# Minibinder design against a Paenibacillus helix-turn-helix protein

The target is a helix-turn-helix domain-containing protein from Paenibacillus.

Target sequence: MYLCNVAIRHCLSPAILNKGGVHLPQSASNRILFGELINQRRNELDLKLKHIAKFCGVSTNFISLVERGLKSPRDEVISKLAEILELDENSLFEMLDKIPPSINSVINEHDGFRELLGELSKKVKDEKLRNQLYVEVYDVYVDFLKRNNLE

Starting binder: MSELEKEYAELHEKFMKVTSEIIKGYLKKLSPLERQKEFRRKKRIFKKYLNEMDAVAQKILAAQ

In silico complex, binder last:
């Protein structure tokens, strides 16, 4: 066997050595899952590491490290990866627990949306109620897209 | 193969299976809400196996 996945775990294990009630970082597992997605999609499209690296403006070695879960790419690289691999950009940011730059722009440009989110954070703290509200808002959003031909 | 190495191999197989299921889900054209519902449980299982494999790997290294 190759122990490639074992080697990645040992590189990520510093958090385990700190057993004083510290949880394993969520970012470590997110990087591994993200890297596996990138690797599998690149192979599915029959693209080589150098093709991805050139498109993203980074080294081939950096892409290799990302696919092995050893590095987390910057936002700019995440967006480029989504483009060349034909993946949903927001999903890639979500996998890494990041807010996509386009969402940040909407929040920064629209006082109304920013104020609404602030109100929700203060008044709707229960997880079940937040999920219920999300479902209701999402239904309105889907209908809005249909009415405006924005699918 | 030692008992620890057999335990690691079994965990690794389960880990790769759940990883493949999650990846296949991301390759589907699902809405963000559908993705969130489908992936929450599987990501918890993914993290569970990841932690268990790491623990067994540490025991293997300590035994060498």

All structures here are computer models, and every effect on binding is predicted from them rather than measured.

## Helix 1, the loop and nearby helix 2

Variant F15D/Q58N behaves as a compromised binder in the prediction. Binder F15 grazes target I32, whereas aspartate finds no stable partner, and position 58 makes no lasting contact with either side chain. The binder shifts, bringing its L61 onto target L17 but breaking the hydrogen bond from its K47 to target Q26. A charge may be unwelcome beside the hydrophobic I32. The starting design remains the incumbent, the best design so far and the parent of the next mutant.

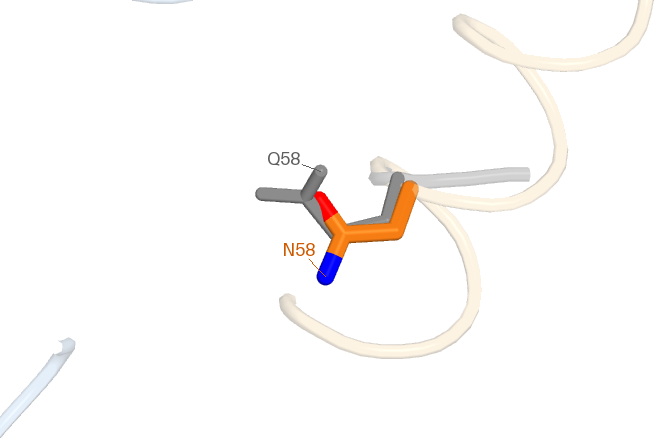
Q58N, with the old binder laid onto the new pose, the old side chain gray and the new orange; target residues, blue in these close-ups, are too distant to be drawn. Only one of the repeated predictions is pictured each time, with dashes for its possible hydrogen bonds; the discussion ignores those that don't recur across predictions.

With S31F and A57Y, predicted binding comes out about equal to the incumbent's. In the binder's loop, S31 rests against target Y138, a contact phenylalanine gives up. On helix 2, the new tyrosine reaches target A7, which alanine does not. Loss and gain may cancel, and neither change is kept.

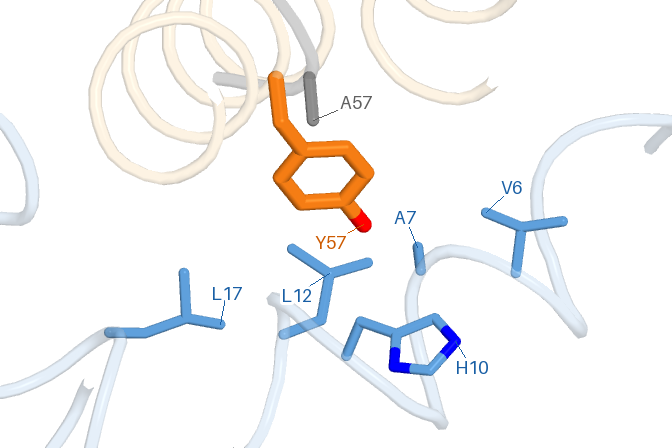
A57Y with target V6, A7, H10, L12 and L17.

Relative to the incumbent, Y26R/S31V/K47H is predicted to bind far worse. The mutant has no reliable pose, so only the original contacts can be read: binder Y26 lies against target L37, S91 and M95, binder S31 meets target Y138, and binder K47 hydrogen-bonds to target Q26. Putting arginine into the largely hydrophobic site of Y26 is a plausible cause, though it is not tested alone.

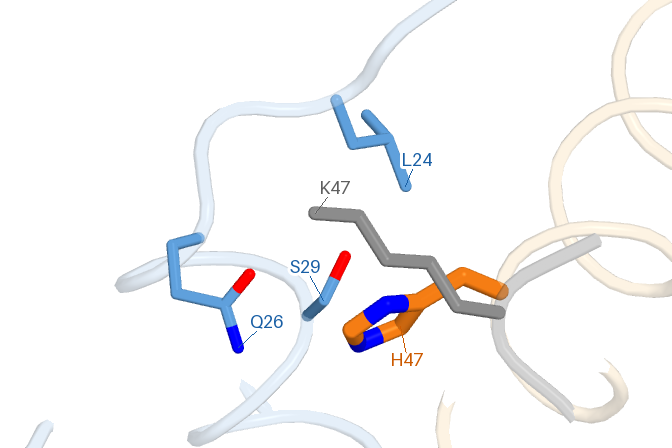
K47H with target L24, Q26 and S29.

Variant F15W/F46T/Q58N is predicted to be a poorer binder, again with no dependable placement. In the incumbent, binder F46 covers target S29, I32 and L33, and threonine may be too short to do so. The extra bulk at binder position 15, beside target I32, could also contribute.

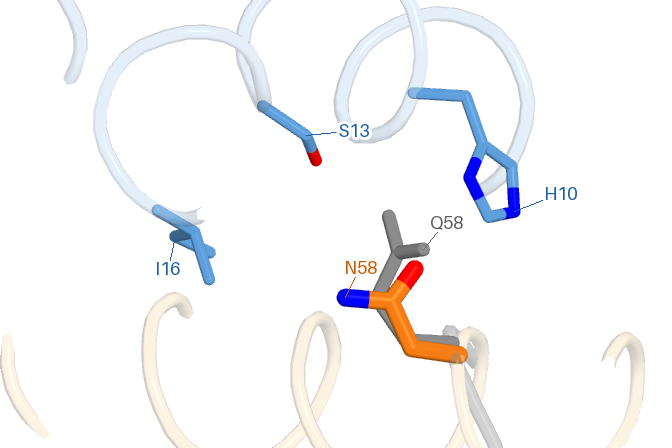
Q58N, with the mutant laid onto the earlier pose, near target H10, S13 and I16.

With Y26F, L27R and R35N, modelled binding comes out weaker than for the incumbent. Phenylalanine keeps the tyrosine's packing and adds target L92 and a backbone hydrogen bond to target D88. However, binder R27 sits close to the like charge of target R41, and N35 loses the hydrogen bond that binder R35 makes to target S91. Repulsion and the missing bond may outweigh the added packing.

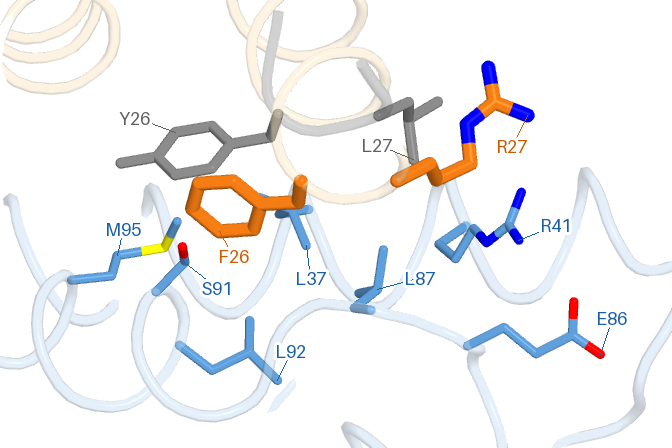
Y26F and L27R with target L37, R41, E86, L87, S91, L92 and M95.

Relative to the incumbent, M16Q/K43Y is expected to bind worse. Binder Q16 only brushes target E36 and Q40, where methionine has no steady partner. Binder Y43 keeps the lysine's contact with target L33 and adds hydrogen bonds to target Q26 and N30. These apparent gains do not explain the result, and the starting design stays.

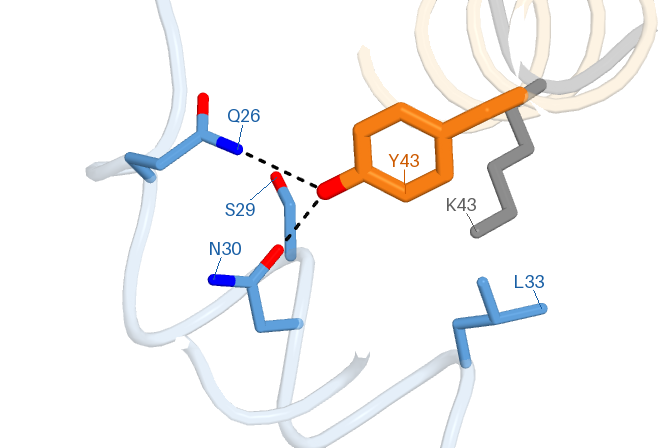
K43Y with target Q26, S29, N30 and L33.

## The aromatic positions

Variant Y8F/F46H behaves as an improved binder in the model. Losing its hydroxyl, binder residue 8 moves from target V6 to I8. Binder H46 retains the phenylalanine's packing on target S29, I32 and L33 and adds a hydrogen bond to S29, so its polar ring seems to suit this partly polar patch. The pose shifts, settling binder F15 on target I32 and binder L50 on target A28. Either change could be responsible, and both enter the new incumbent.

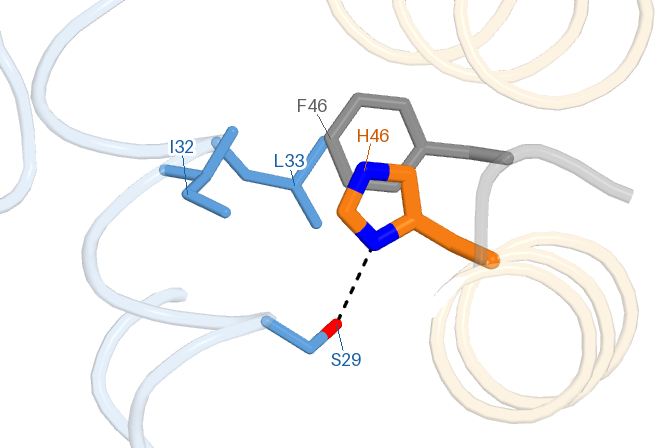
F46H with target S29, I32 and L33.

With H12M and Y26T, predicted binding comes out much weaker than for the incumbent. Binder M12 gains target L12, where histidine only skims target A7. Binder T26 keeps target M95 but loses L37 and S91, and the binder moves, displacing its F8 from target I8. A small side chain probably cannot span the tyrosine's site.

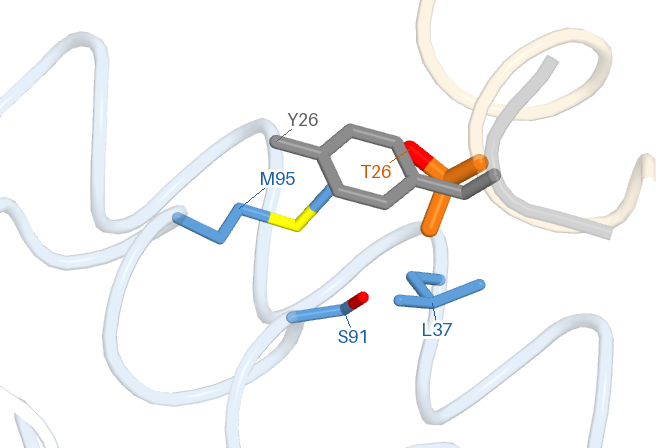
Y26T with target L37, S91 and M95.

Relative to the incumbent, Y26F/L27E/Q58H is predicted to bind far worse, and no convincing pose emerges. Binder position 58 is only marginally in touch with target V22, and phenylalanine has already filled position 26 in another mutant. Suspicion therefore falls on L27E, which replaces a leucine resting on target L37 with an acid, although the change is not isolated.

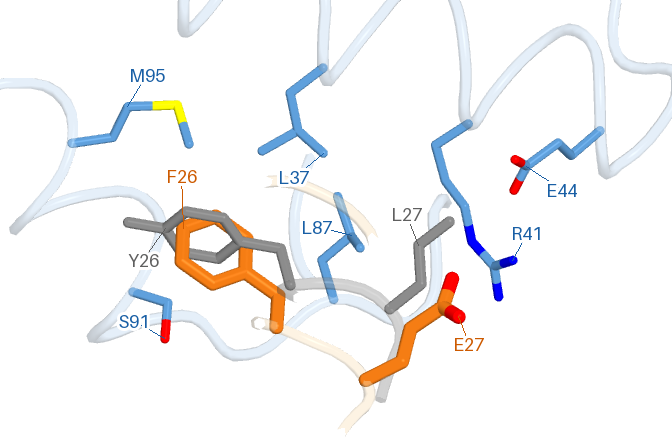
Y26F and L27E with target L37, R41, E44, L87, S91 and M95.

## The ends of the helices

Variant A9L/Q36L/A57L is computed to be equivalent to the incumbent. Binder position 9 stays clear of the target, and position 36 loses a faint contact with target Y134. Binder L57 reaches target C11 and L24 in a shifted pose. As with tyrosine there, more contact at position 57 comes with no net predicted gain, and the changes are dropped.

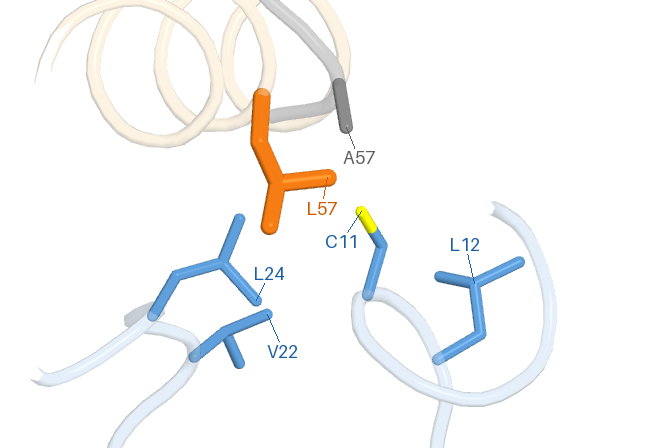
A57L with target C11, L12, V22 and L24.

With E5D and L33K, modelled binding comes out far weaker than for the incumbent. Neither acid at binder position 5 engages the target steadily. Binder L33, at the start of helix 2, nestles against target Y134 and Y138, while lysine leaves both for target V135. Those rings likely prefer a hydrophobic partner. Binder F8 also loses target I8.

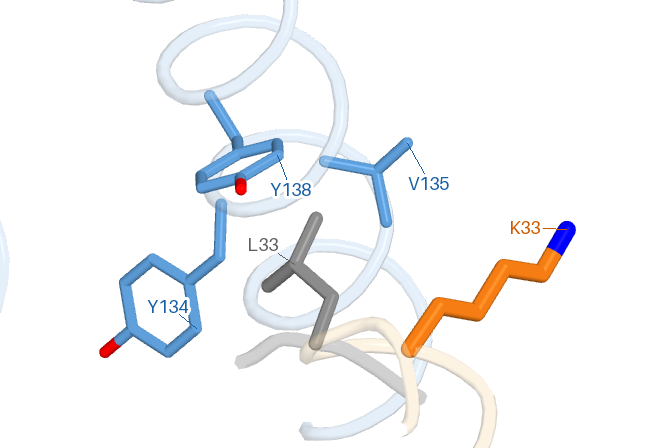
L33K with target Y134, V135 and Y138.

Relative to the incumbent, L33N/H46F is expected to bind worse. Binder N33 makes only glancing contact with target Y134, again suggesting that a polar residue serves poorly here. Restoring binder F46 preserves the packing but removes the hydrogen bond to target S29. The pose shifts, and binder F15, L27 and L50 each lose a hydrophobic contact.

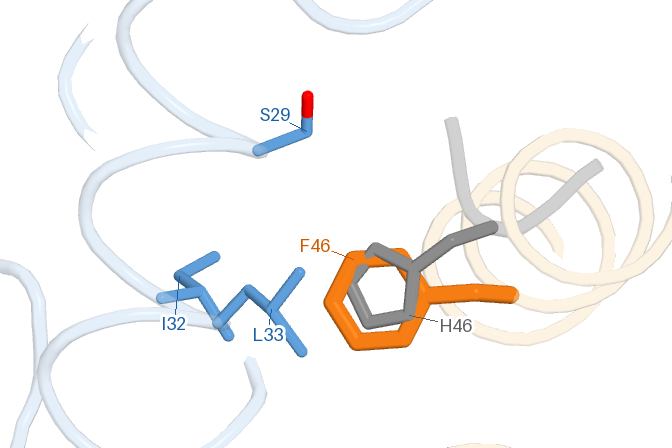
H46F with target S29, I32 and L33.

Variant E5K/F8W/L27M behaves as a compromised binder in the prediction. Binder position 5 still has no stable partner. Binder W8 trades target I8 for L3, A7 and C11, and binder M27 only grazes target L37, on which leucine sits firmly. The larger ring and more flexible chain may both fit less snugly. Y8F/F46H remains the incumbent.

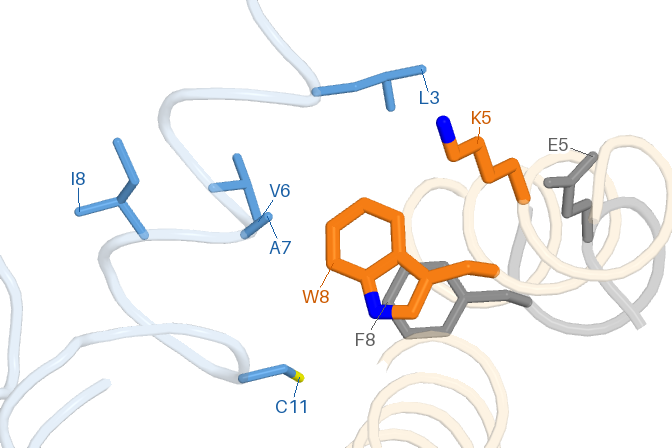
F8W and E5K with target L3, V6, A7, I8 and C11.

## Helix 2 and its flanking contacts

With K43R and K47H, predicted binding comes out stronger than for the incumbent. In the incumbent's pose, binder K43 forms a salt bridge with target D97 and a hydrogen bond to the backbone of target E94. Arginine keeps both, and its broad guanidinium group also bonds to target N30 and the M95 backbone. Binder H47 extends the lysine's contact with target S29 to P25 and Q26, bonding to the backbone of L24 and Q26. Binder N51 also engages target H23 and L24.

This richer polar network plausibly explains the gain, and both changes are carried forward. K47H also appears in the earlier mutant containing Y26R, so a poor combined result need not count against every change in it.

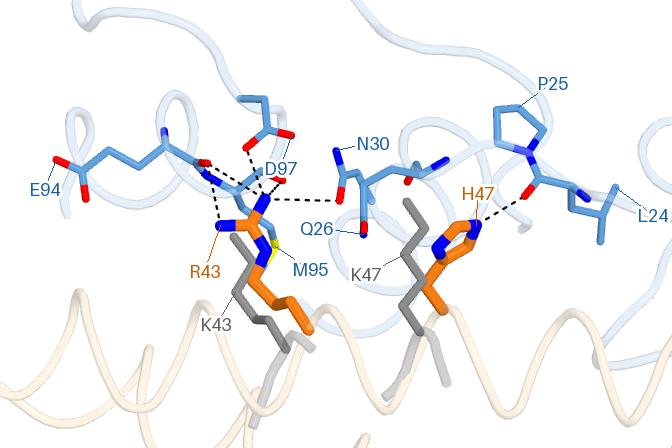
K43R and K47H with target L24, P25, Q26, N30, E94, M95 and D97.

Relative to this incumbent, H12M/P32M is predicted to bind worse. Binder residue 12 moves from target A7 to C11, and binder F8 and M53 lose their contacts with A7 and C11, respectively. Position 32 merely swaps a light touch on target Y134 for one on Y138. Methionine may disturb its neighbours at position 12, or removing proline may loosen the loop.

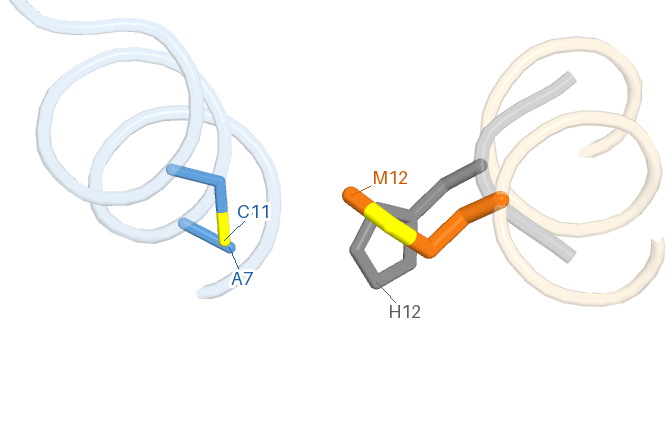
H12M with target A7 and C11.

Variant I45L/H46M/D54A is predicted to be an improved binder. Binder position 45 has no steady target contact before or after. Binder M46 keeps target I32 and L33 but gives up S29, so a hydrogen bond from this position is evidently dispensable. Binder D54 lies against target L24, and alanine sits loosely among target L12, L17, V22 and L24. Removing a charge from that hydrophobic patch may help.

Helix 1 also rearranges its contacts: binder H12 bonds to target N5, while binder F15 and M16 reach target I8 and C4, respectively. No single change can be credited, and all three join the incumbent.

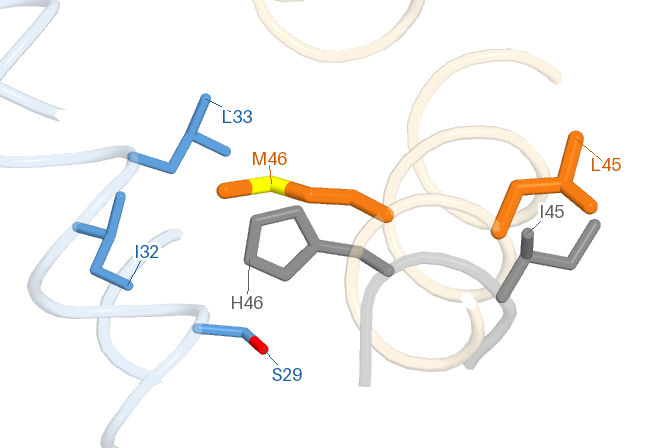
H46M and I45L with target S29, I32 and L33.

## Around target N30 and L37

With L27I and R43Y, modelled binding comes out weaker than for the incumbent. Isoleucine keeps target R41 but loses the leucine's contact with target L37. Binder Y43 holds on to nothing, forfeiting the arginine's salt bridge to target D97 and its bonds to target N30 and M95. Either loss could account for the decline.

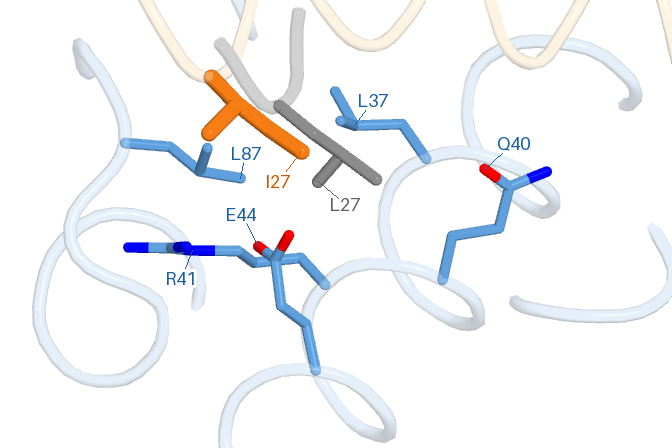
L27I with target L37, Q40, R41, E44 and L87.

Relative to the incumbent, L27A/H47Y is expected to bind far worse. Alanine appears too short to reach target L37 or R41. Binder Y47 lies on target S29 and L33, abandoning the histidine's contacts with P25 and Q26 and its hydrogen bond to S29. The binder shifts, and its H12, F15 and I23 lose contacts too.

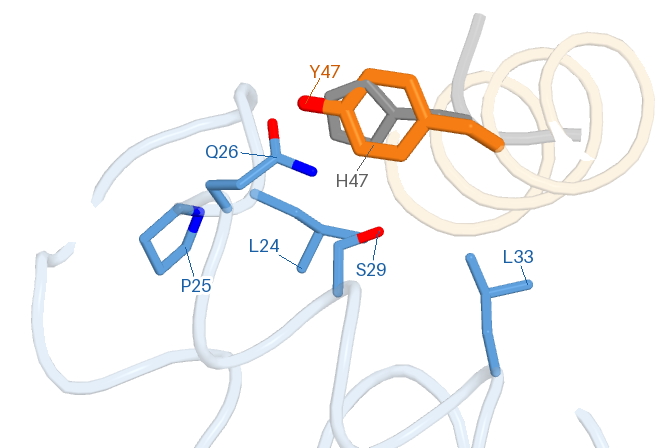
H47Y with target L24, P25, Q26, S29 and L33.

Variant H12L/R43W behaves as a severely compromised binder in the model, with no trustworthy pose. Leucine cannot make the hydrogen bond from binder H12 to target N5, and tryptophan cannot replace the salt bridge from binder R43 to target D97. Removing these polar anchors together is the likely cause, and the incumbent stands.

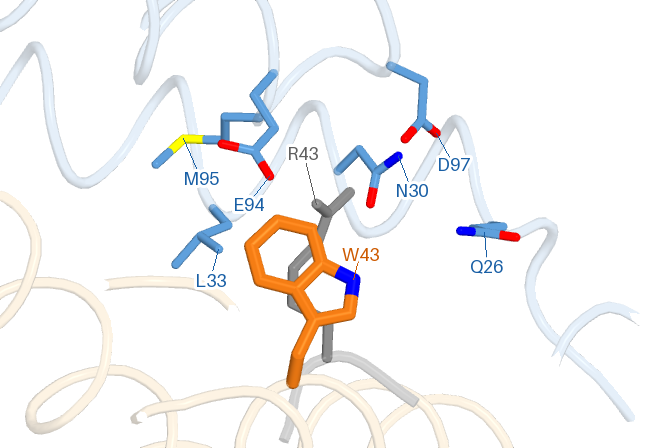
R43W with target Q26, N30, L33, E94, M95 and D97.

## What the target wants

The best design carries Y8F, K43R, I45L, F46M, K47H and D54A. It is predicted to bind far better than the starting design, with a confidently modelled interface.

Final binder: MSELEKEFAELHEKFMKVTSEIIKGYLKKLSPLERQKEFRRKRRLMHKYLNEMAAVAQKILAAQ

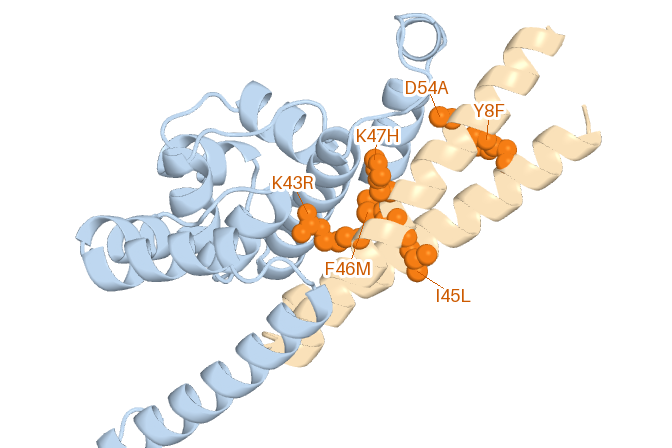
The final complex, with the target pale blue, the binder pale orange and side chains that differ from the start as orange spheres.

The predictions favor a hydrophobic core along both helices, though every mutant combines changes and each preference is an inference. Binder F15, I22, I23, M46 and L50 together cover target I32 and L33. Binder Y26 spans target L37, S91 and M95, with leucine preferred at position 27 against target L37 and R41. Binder L33 meets target Y134 and Y138, while binder F8 and L61 rest on target L12 and on P14 and L17, respectively.

Around this core, the models favor specific polar partners: arginine at binder position 43 for target N30, M95 and D97, histidine at 47 for target P25, Q26 and S29, and histidine at 12 for target N5. Binder N51 adds a bond to the backbone of target L24, and a small, uncharged residue at binder position 54 suits the hydrophobic patch there.

The predictions argue against shrinking or charging binder position 26, replacing its L27 or H12, making position 33 polar, and placing large aromatics at 43 or 47. Extra bulk at binder position 57 adds contacts without an evident predicted benefit.